Q: The target is a DUF305 domain-containing protein from an unclassified Synechococcus, possibly a single domain of it: MYPVALRPDGDPNSMADLVRMSPEVIAGMRMSGTKPTRENRVQWFLEGMIEHHGGALQMAHEARKNSTNPTILRLAREIIVAQRKEIIDLRKMLQSEGMNKSDYYKFDGLFAL

The starting antibody Fv, numbered sequentially along each chain, is: VH: QVQLVQSGAEVKKPGASVKVSCKASGYTFTDHDIHWVRQAPGQGLEWIGKIDPSSLRLHFNQKFEDRATLTVDRSTSTVYMELSSLRSEDTAVYYCAKQHVWYFDYWGQGTTVTVSS VL: DIQMTQSPSSLSASVGDRVTITCRTSGNVYGMLAWYQQKPGKAPKLLIYNANKLADAVPSRFSGSGSGTDYTLTISSLQPEDFATYYCQHDIFNRVTFGGGTKVEIK

A model of the two together, with the target as the first chain:
Amino acid sequence: MYPVALRPDGDPNSMADLVRMSPEVIAGMRMSGTKPTRENRVQWFLEGMIEHHGGALQMAHEARKNSTNPTILRLAREIIVAQRKEIIDLRKMLQSEGMNKSDYYKFDGLFAL
Amino acid sequence: QVQLVQSGAEVKKPGASVKVSCKASGYTFTDHDIHWVRQAPGQGLEWIGKIDPSSLRLHFNQKFEDRATLTVDRSTSTVYMELSSLRSEDTAVYYCAKQHVWYFDYWGQGTTVTVSS
Amino acid sequence: DIQMTQSPSSLSASVGDRVTITCRTSGNVYGMLAWYQQKPGKAPKLLIYNANKLADAVPSRFSGSGSGTDYTLTISSLQPEDFATYYCQHDIFNRVTFGGGTKVEIK
């Protein structure tokens, strides 16, 4: 979950935008593509969570570049730290299920503060 | 050595369907999505969609969602793209491409599909 | 969807020229931008990924730069084999888009 304030088109200095989840995040969680099956639903969910967390990293970095609001800057940093760790944990869960796809690493370039 | 080898050229009439194959070798087939991209004569690259060989999950460009079908035969490491209800505008070279991370590190040689009356 | 606008659509240049091609995106792509080279009758070939990382075996005369919505491919000293069409590409949430292409021709 990441607030509208952290989006490129959100107001990075707005508390109202800080507490809203963006329509793009909601649409991304509905996922383009085919629905999960019983056989792939764990893989489907974990891969979707990596994508969701990657979007949060993108938005948090945008907020850090554009905001002067100290609450938003602190939240953005906390999102990056927590969500990058969760991406690593999610790929480990996928690996324990026998899946080791290269696209699990596509957001690693956003891990640095 | 990574290689994507596509089936040969096709000539079709409007309203027919075409099925193009893409055989992958030199890597773990289920670790990478296969994308399909086409290029009409004198035009740019147009993304059609992709398939994940591990989950069989599909994603499509909305333009093709009603007419394109992607399937996989894991035993032969082959992806198939079928495009139905062909029109003259579907005349193009069709490429398969291997995803690495999020970009395309290897491409097939292309398959020319010609749709004419 | 993110729209990608390349400019120029074509250019003429001589061997040895410095060539600059731009890709402008309708929204921030956070450096997740790739460049491809395509010669007539051949499949595209990856040149640059993550905005500025050279793919394997790509000559160092190719470089990429940019951030946010503005990205650039530069060829520092154009060679005869570099006359081709160049495409930028982005992937967000499993939706792939290509720029319209830039054709680099002999002057």
């Amino acid at each position: 979950m990441y607030p509208v304030a952290l989006r490129p088109d959100g107001d990075p200095n707005s508390m109202a935008d800080l507490v809203r989840m963006s329509p793009e995040v909601i649409a991304g969680m509905r996922m383009s593509g085919t629905k999960p099956t019983r056989e792939n639903r764990v893989q489907w969910f974990l891969e979707g969570m990596i994508e969701h967390h990657g979007g949060a990293l993108q938005m948090a970095h945008e907020a850090r570049k554009n905001s002067t609001n100290p609450t938003i800057l602190r939240l953005a940093r906390e999102i990056i730290v927590a969500q990058r760790k969760e991406i690593i944990d999610l790929r480990k869960m996928l690996q324990s299920e026998g899946m080791n796809k290269s696209d699990y690493y596509k957001f690693d370039g956003l891990f640095a503060l | 050595q990574v290689q994507l080898v596509q089936s040969g050229a096709e000539v079709k009439k409007p309203g027919a369907s075409v099925k193009v194959s893409c055989k992958a070798s030199g890597y773990t087939f289920t670790d990478h999505d296969i994308h399909w991209v086409r290029q009409a004569p004198g035009q740019g690259l147009e993304w059609i969609g992709k398939i994940d060989p591990s989950s069989l999950r599909l994603h499509f460009n909305q333009k093709f969602e009603d007419r394109a079908t992607l399937t996989v035969d894991r035993s032969t490491s082959t992806v198939y793209m079928e495009l139905s209800s062909l029109r003259s505008e579907d005349t193009a070279v069709y490429y398969c491409a291997k995803q690495h991370v999020w970009y395309f590190d290897y491409w097939g040689q292309g398959t020319t599909v010609t749709v004419s009356s | 969807d993110i729209q990608m606008t390349q400019s120029p659509s074509s250019l003429s240049a001589s061997v040895g020229d410095r060539v600059t091609i731009t890709c402008r995106t309708s929204g921030n792509v956070y450096g997740m931008l790739a460049w491809y080279q395509q010669k007539p009758g051949k499949a595209p070939k990856l040149l640059i990924y993550n905005a500025n990382k050279l793919a394997d075996a790509v000559p160092s005369r190719f470089s990429g730069s940019g951030s946010g919505t503005d990205y650039t491919l530069t060829i520092s000293s154009l060679q005869p084999e570099d006359f081709a069409t160049y495409y930028c590409q982005h992937d967000i949430f499993n939706r792939v888009t290509f720029g319209g292409g830039t054709k680099v021709e002999i002057k």

A: All structures and changes in binding here are a computer model's predictions, not measurements.

Q: What does VH L56->I/L58->M with VL I92->Q do?

A: It brings a predicted gain and becomes the running best. In CDR-H2, VH I56 grazes target T34 as leucine did, and VH M58 keeps the packing and backbone hydrogen bonds with T34. In CDR-L3, VL Q92 gives up isoleucine's faint contact with target Q58. So little shifts that the contacts don't explain the gain, and no single change can take the credit.

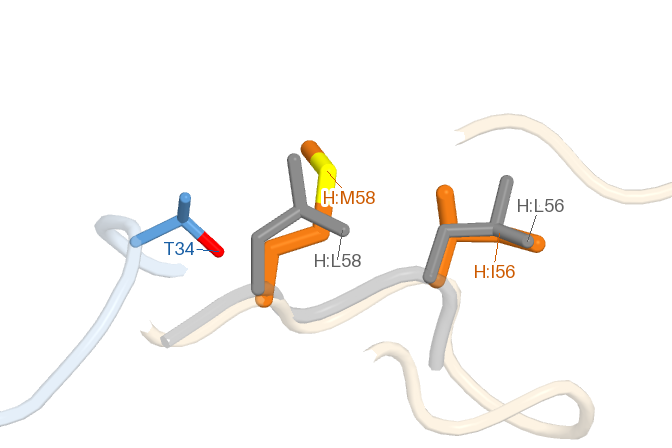
VH L56->I and L58->M near target T34, with old side chains gray, new ones orange and target residues blue. Dashes in these pictures mark polar contacts in a single prediction; the description keeps to bonds found in a majority of the models.

Q: How does VH W102->T fare, in CDR-H3?

A: The predicted loss is large. Both tryptophan and threonine rest against target K106. Threonine offers the lysine less surface, but the contacts alone don't account for the drop.

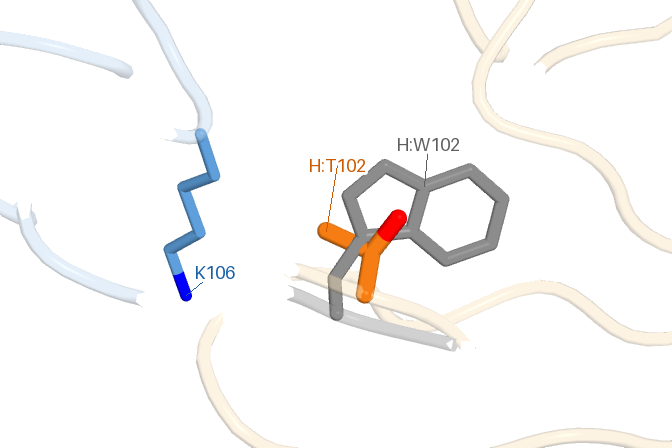
VH W102->T beside target K106.

Q: And VH H100->Y, in the same loop?

A: Predicted binding is about level, so histidine stays. Tyrosine sits against target S102, which histidine only brushed. However, VH D31 loses its backbone hydrogen bond to that serine, and VH D52 stops packing against target K101. These effects may cancel.

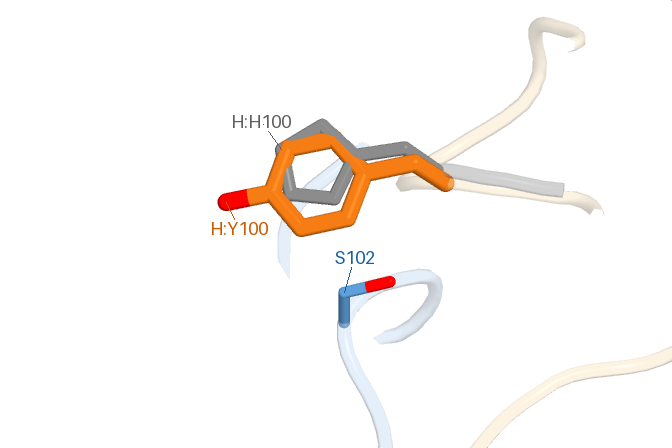
VH H100->Y beside target S102.

Q: What happens with VH D52->E?

A: A large predicted loss follows. This CDR-H2 aspartate lies against target K101 and forms a salt bridge with it, close to the like charge of target E47. The variant has no reliable pose. Glutamate keeps the charge but reaches farther, which may spoil the pairing or bring it too near E47.

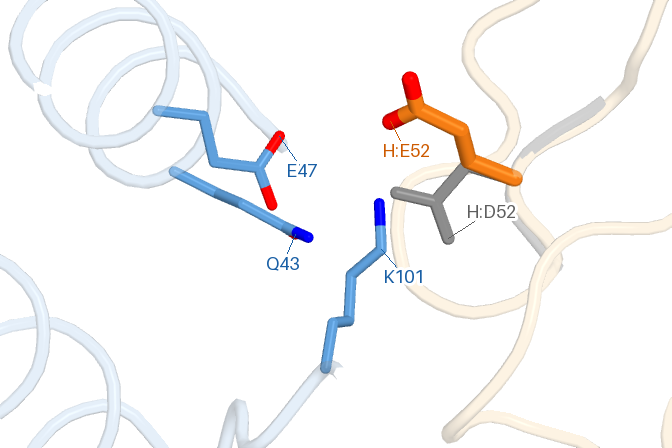
VH D52->E laid onto the earlier design's pose, with target Q43, E47 and K101.

Q: What about VH R57->V, also in CDR-H2?

A: It comes out as a large predicted loss. Arginine lies against target W44, and with valine the model cannot place the antibody confidently. A short, branched side chain probably cannot cover the tryptophan ring as a long cationic one can.

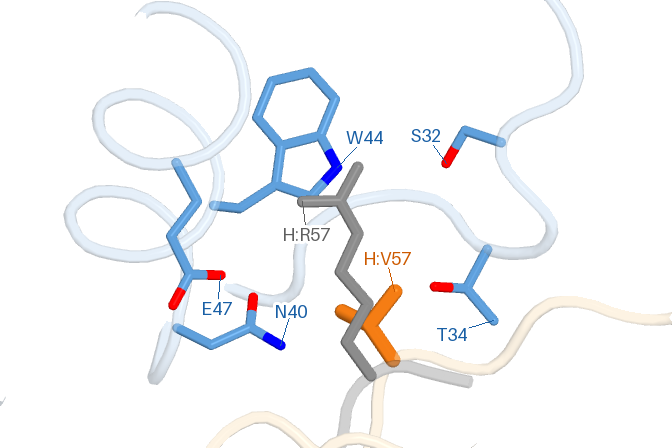
VH R57->V with target T34, N40, W44 and E47.

Q: How does VH V101->T compare with the running best?

A: The model predicts a large loss. In CDR-H3, valine leans on target K106 while its backbone hydrogen-bonds to target S102. Threonine has nearly the same shape, yet yields no dependable pose. Its hydroxyl may suit the lysine's hydrocarbon stem less well than a methyl does.

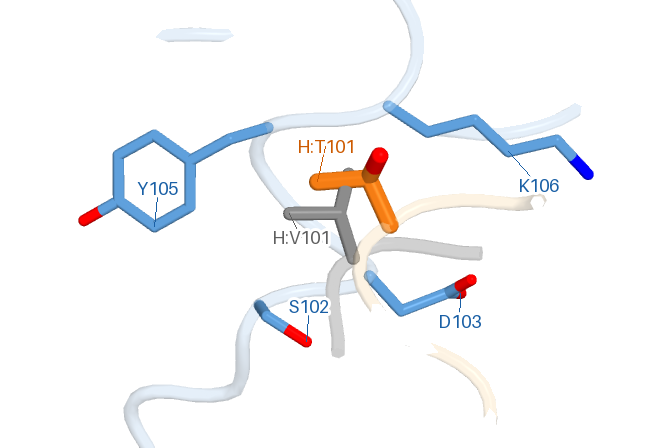
VH V101->T with target S102, D103, Y105 and K106.

Q: What comes of VH S54->N/R57->H with VL F93->Y?

A: Together they give a large predicted loss. In the running best, VH S54 hydrogen-bonds to target Q43, VH R57 covers target W44, and VL F93 in CDR-L3 sits against target E51 and G55. The variant's placement is uncertain, and the loss cannot be pinned on any one change.

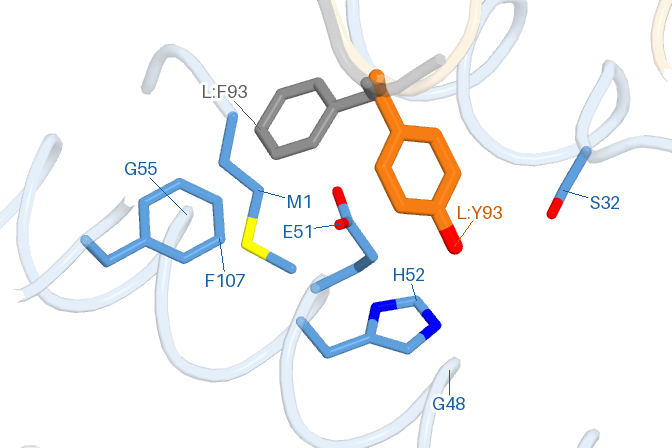
VL F93->Y laid onto the earlier design's pose, with target E51, H52, G55 and F107.

Q: What does the step VH Q99->L give?

A: Here the predicted loss is large. The glutamine only skims target S102 and D103, yet leucine leaves no trustworthy pose. Such light contacts explain little. Perhaps the polar side chain supports CDR-H3 or better suits the neighboring acid.

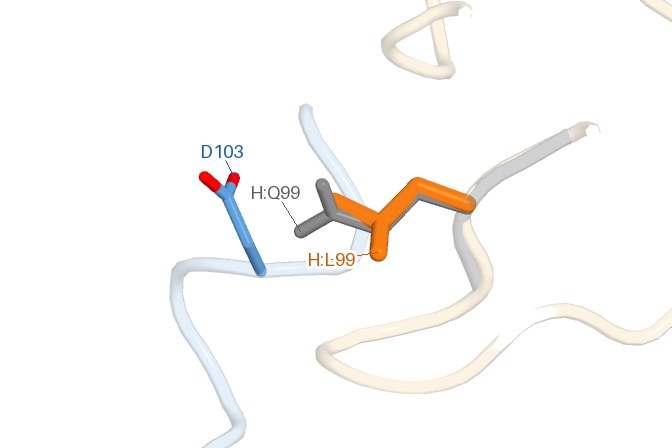
VH Q99->L laid onto the earlier design's pose, near target D103.

Q: And VL Y30->F, in CDR-L1?

A: This is a predicted gain, carried forward as the running best. Tyrosine rests on target Q58 and E62. Phenylalanine keeps both and also meets target L110. Removing the hydroxyl plausibly lets the ring settle against that nonpolar leucine.

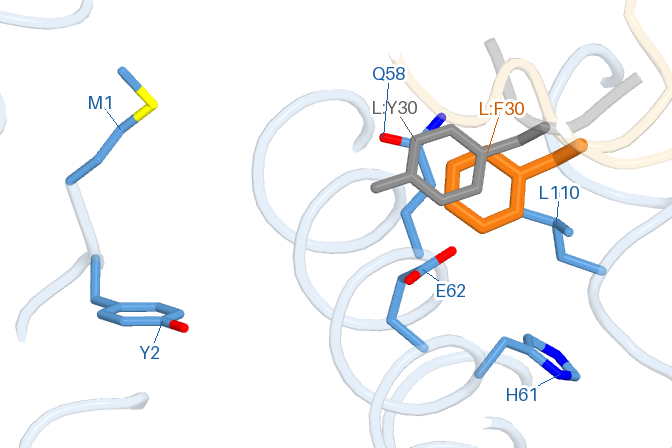
VL Y30->F with target Q58, H61, E62 and L110.

Q: What does VH V101->I do?

A: Predicted binding hardly moves, so valine stays. Isoleucine preserves the backbone hydrogen bond to target S102 and the packing against target K106. Elsewhere, VH R57 gains a salt bridge to target E47, with no net benefit. Given the threonine result, this position seems to need nonpolar character more than an exact size.

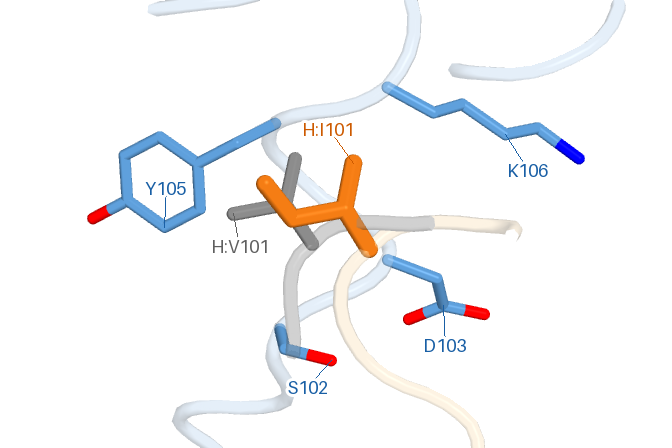
VH V101->I with target S102, D103, Y105 and K106.

Q: How about VH S54->P?

A: The result is a large predicted loss. Serine's hydrogen bond to target Q43 gives way to a glancing contact. VH D52 now bonds to Q43, and VH R57 pairs with target E47, but these do not compensate. Proline lacks the hydroxyl and constrains the backbone, either of which could matter in CDR-H2.

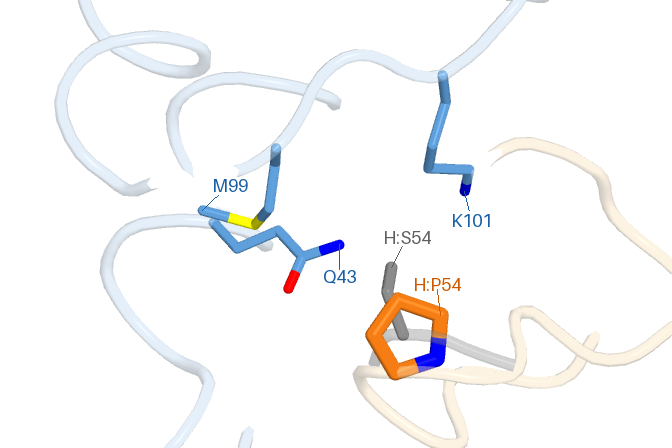
VH S54->P with target Q43, M99 and K101.

Q: What follows from VL M32->A?

A: A large loss is predicted. This CDR-L1 methionine makes only light contact with target Q58 and K106, but the alanine variant has no convincing pose. Methionine may brace the surrounding loops, though its target contacts cannot establish that.

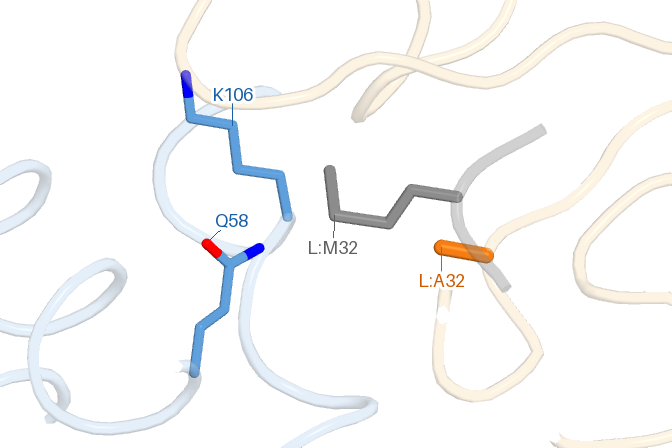
VL M32->A with target Q58 and K106.

Q: What about VH H100->Y with VL F93->G/N94->V?

A: The combination shows a large predicted loss. Beforehand, VH H100 brushes target S102, VL F93 lies on target G55 and F107, and VL N94 grazes target E51 and K106. Afterward, the pose is unresolved. The tyrosine was neutral earlier, which points toward the VL changes without separating them.

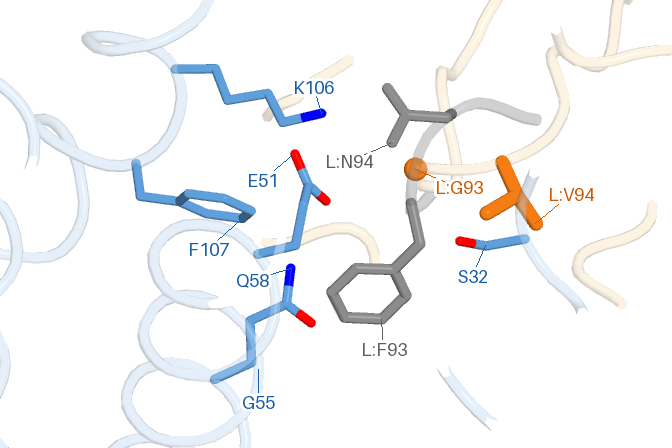
VL F93->G/N94->V laid onto the earlier design's pose, with target E51, G55, K106 and F107.

Q: And VL F93->G alone?

A: By itself it produces a large predicted loss, again without a reliable pose. Target G55 has no side chain, so a ring can lie close to the helix there while reaching target F107. Glycine removes that cover and may also loosen CDR-L3. This could be enough to explain the previous step.

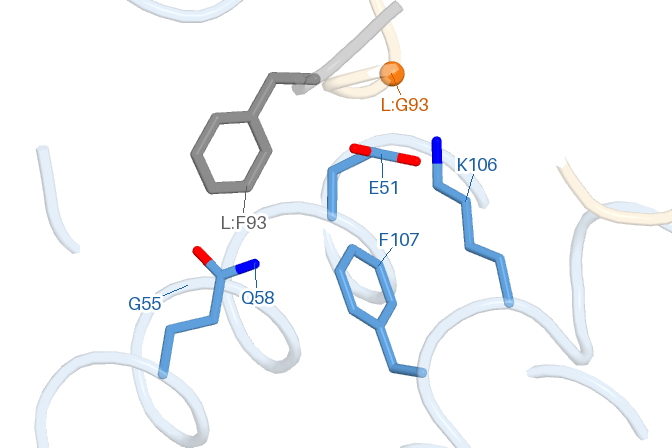
VL F93->G laid onto the earlier design's pose, with target E51, G55 and F107.

Q: How does VH W102->T fare now that the running best carries VL F30?

A: Predicted binding is essentially unchanged, and tryptophan stays. Either side chain lies against target K106, as before. The earlier large loss therefore may depend on the background or reflect variability in the predictions. The contacts don't say which.

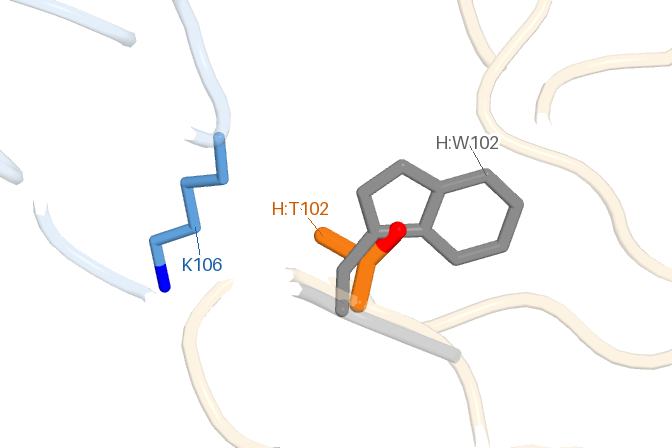
VH W102->T against target K106.

Q: What happens with VH H100->Y/W102->T plus VL F93->G?

A: They amount to a large predicted loss. VH Y100 presses more closely on target S102, and VH T102 keeps the contact with target K106. VL G93 trades the ring's packing on target G55 and F107 for a backbone hydrogen bond to K106, while VH R57 gains a hydrogen bond to the backbone of target W44. The missing ring is the likeliest cause, since its removal alone is costly.

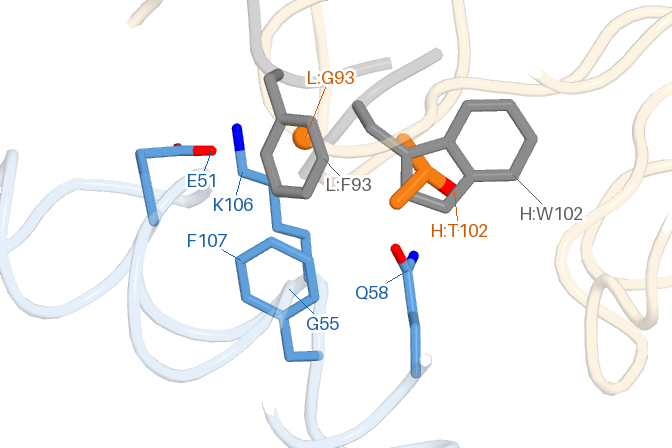
VL F93->G and VH W102->T with target G55, K106 and F107.

Q: What does VH D33->G do, in CDR-H1?

A: It gives a predicted loss, though not a large one. Aspartate forms a salt bridge with target K101 while sitting near the like charge of target D103. Glycine makes no lasting contact, and VH R57 picks up a hydrogen bond to the backbone of target W44. The salt bridge seems worth more than relief from the repulsion.

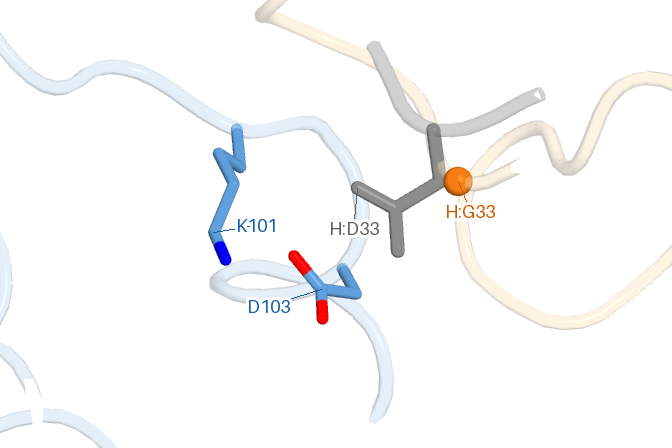
VH D33->G with target K101 and D103.

Q: Which design is best overall?

A: The one carrying VH L56->I/L58->M and VL Y30->F/I92->Q. It shows a large predicted gain over the start, with a moderately confident interface. Its sequence is: VH: QVQLVQSGAEVKKPGASVKVSCKASGYTFTDHDIHWVRQAPGQGLEWIGKIDPSSIRMHFNQKFEDRATLTVDRSTSTVYMELSSLRSEDTAVYYCAKQHVWYFDYWGQGTTVTVSS VL: DIQMTQSPSSLSASVGDRVTITCRTSGNVFGMLAWYQQKPGKAPKLLIYNANKLADAVPSRFSGSGSGTDYTLTISSLQPEDFATYYCQHDQFNRVTFGGGTKVEIK

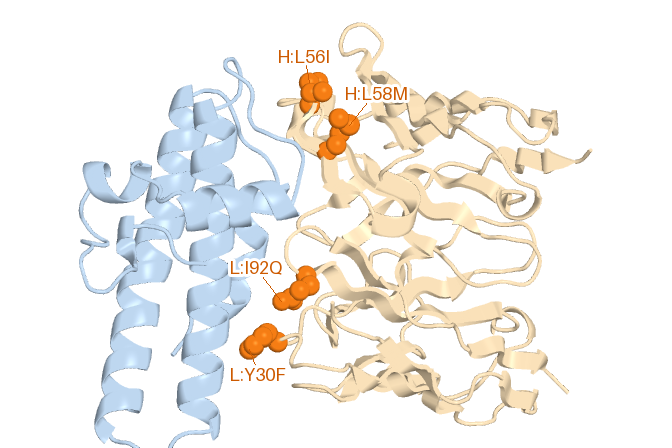
The whole final complex, with the target pale blue, the binder pale orange and side chains that differ from the start as orange spheres.

Q: What does this target want from a binder?

A: The predictions favor aspartates at VH 33 and 52 to pair with target K101, serine at VH 54 for target Q43, and arginine at VH 57 over target W44. Backbone hydrogen bonds from VH 58 to target T34, and from VH 31 and 101 to target S102, also tie the modelled interface together. Against target K106, VH 101 prefers nonpolar valine or isoleucine, while the need for tryptophan at VH 102 remains uncertain.

On the VL side, they favor phenylalanine at 30, reaching target L110, and at 93, covering target G55 and F107. VH Q99 and VL M32 are worth keeping despite their light contacts.

The predictions argue against lengthening VH D52, removing the acid at VH 33, shortening VH R57, placing proline at VH 54, making VH 101 polar or stripping the ring from VL 93. New polar contacts elsewhere did not rescue the variants that gave up these features.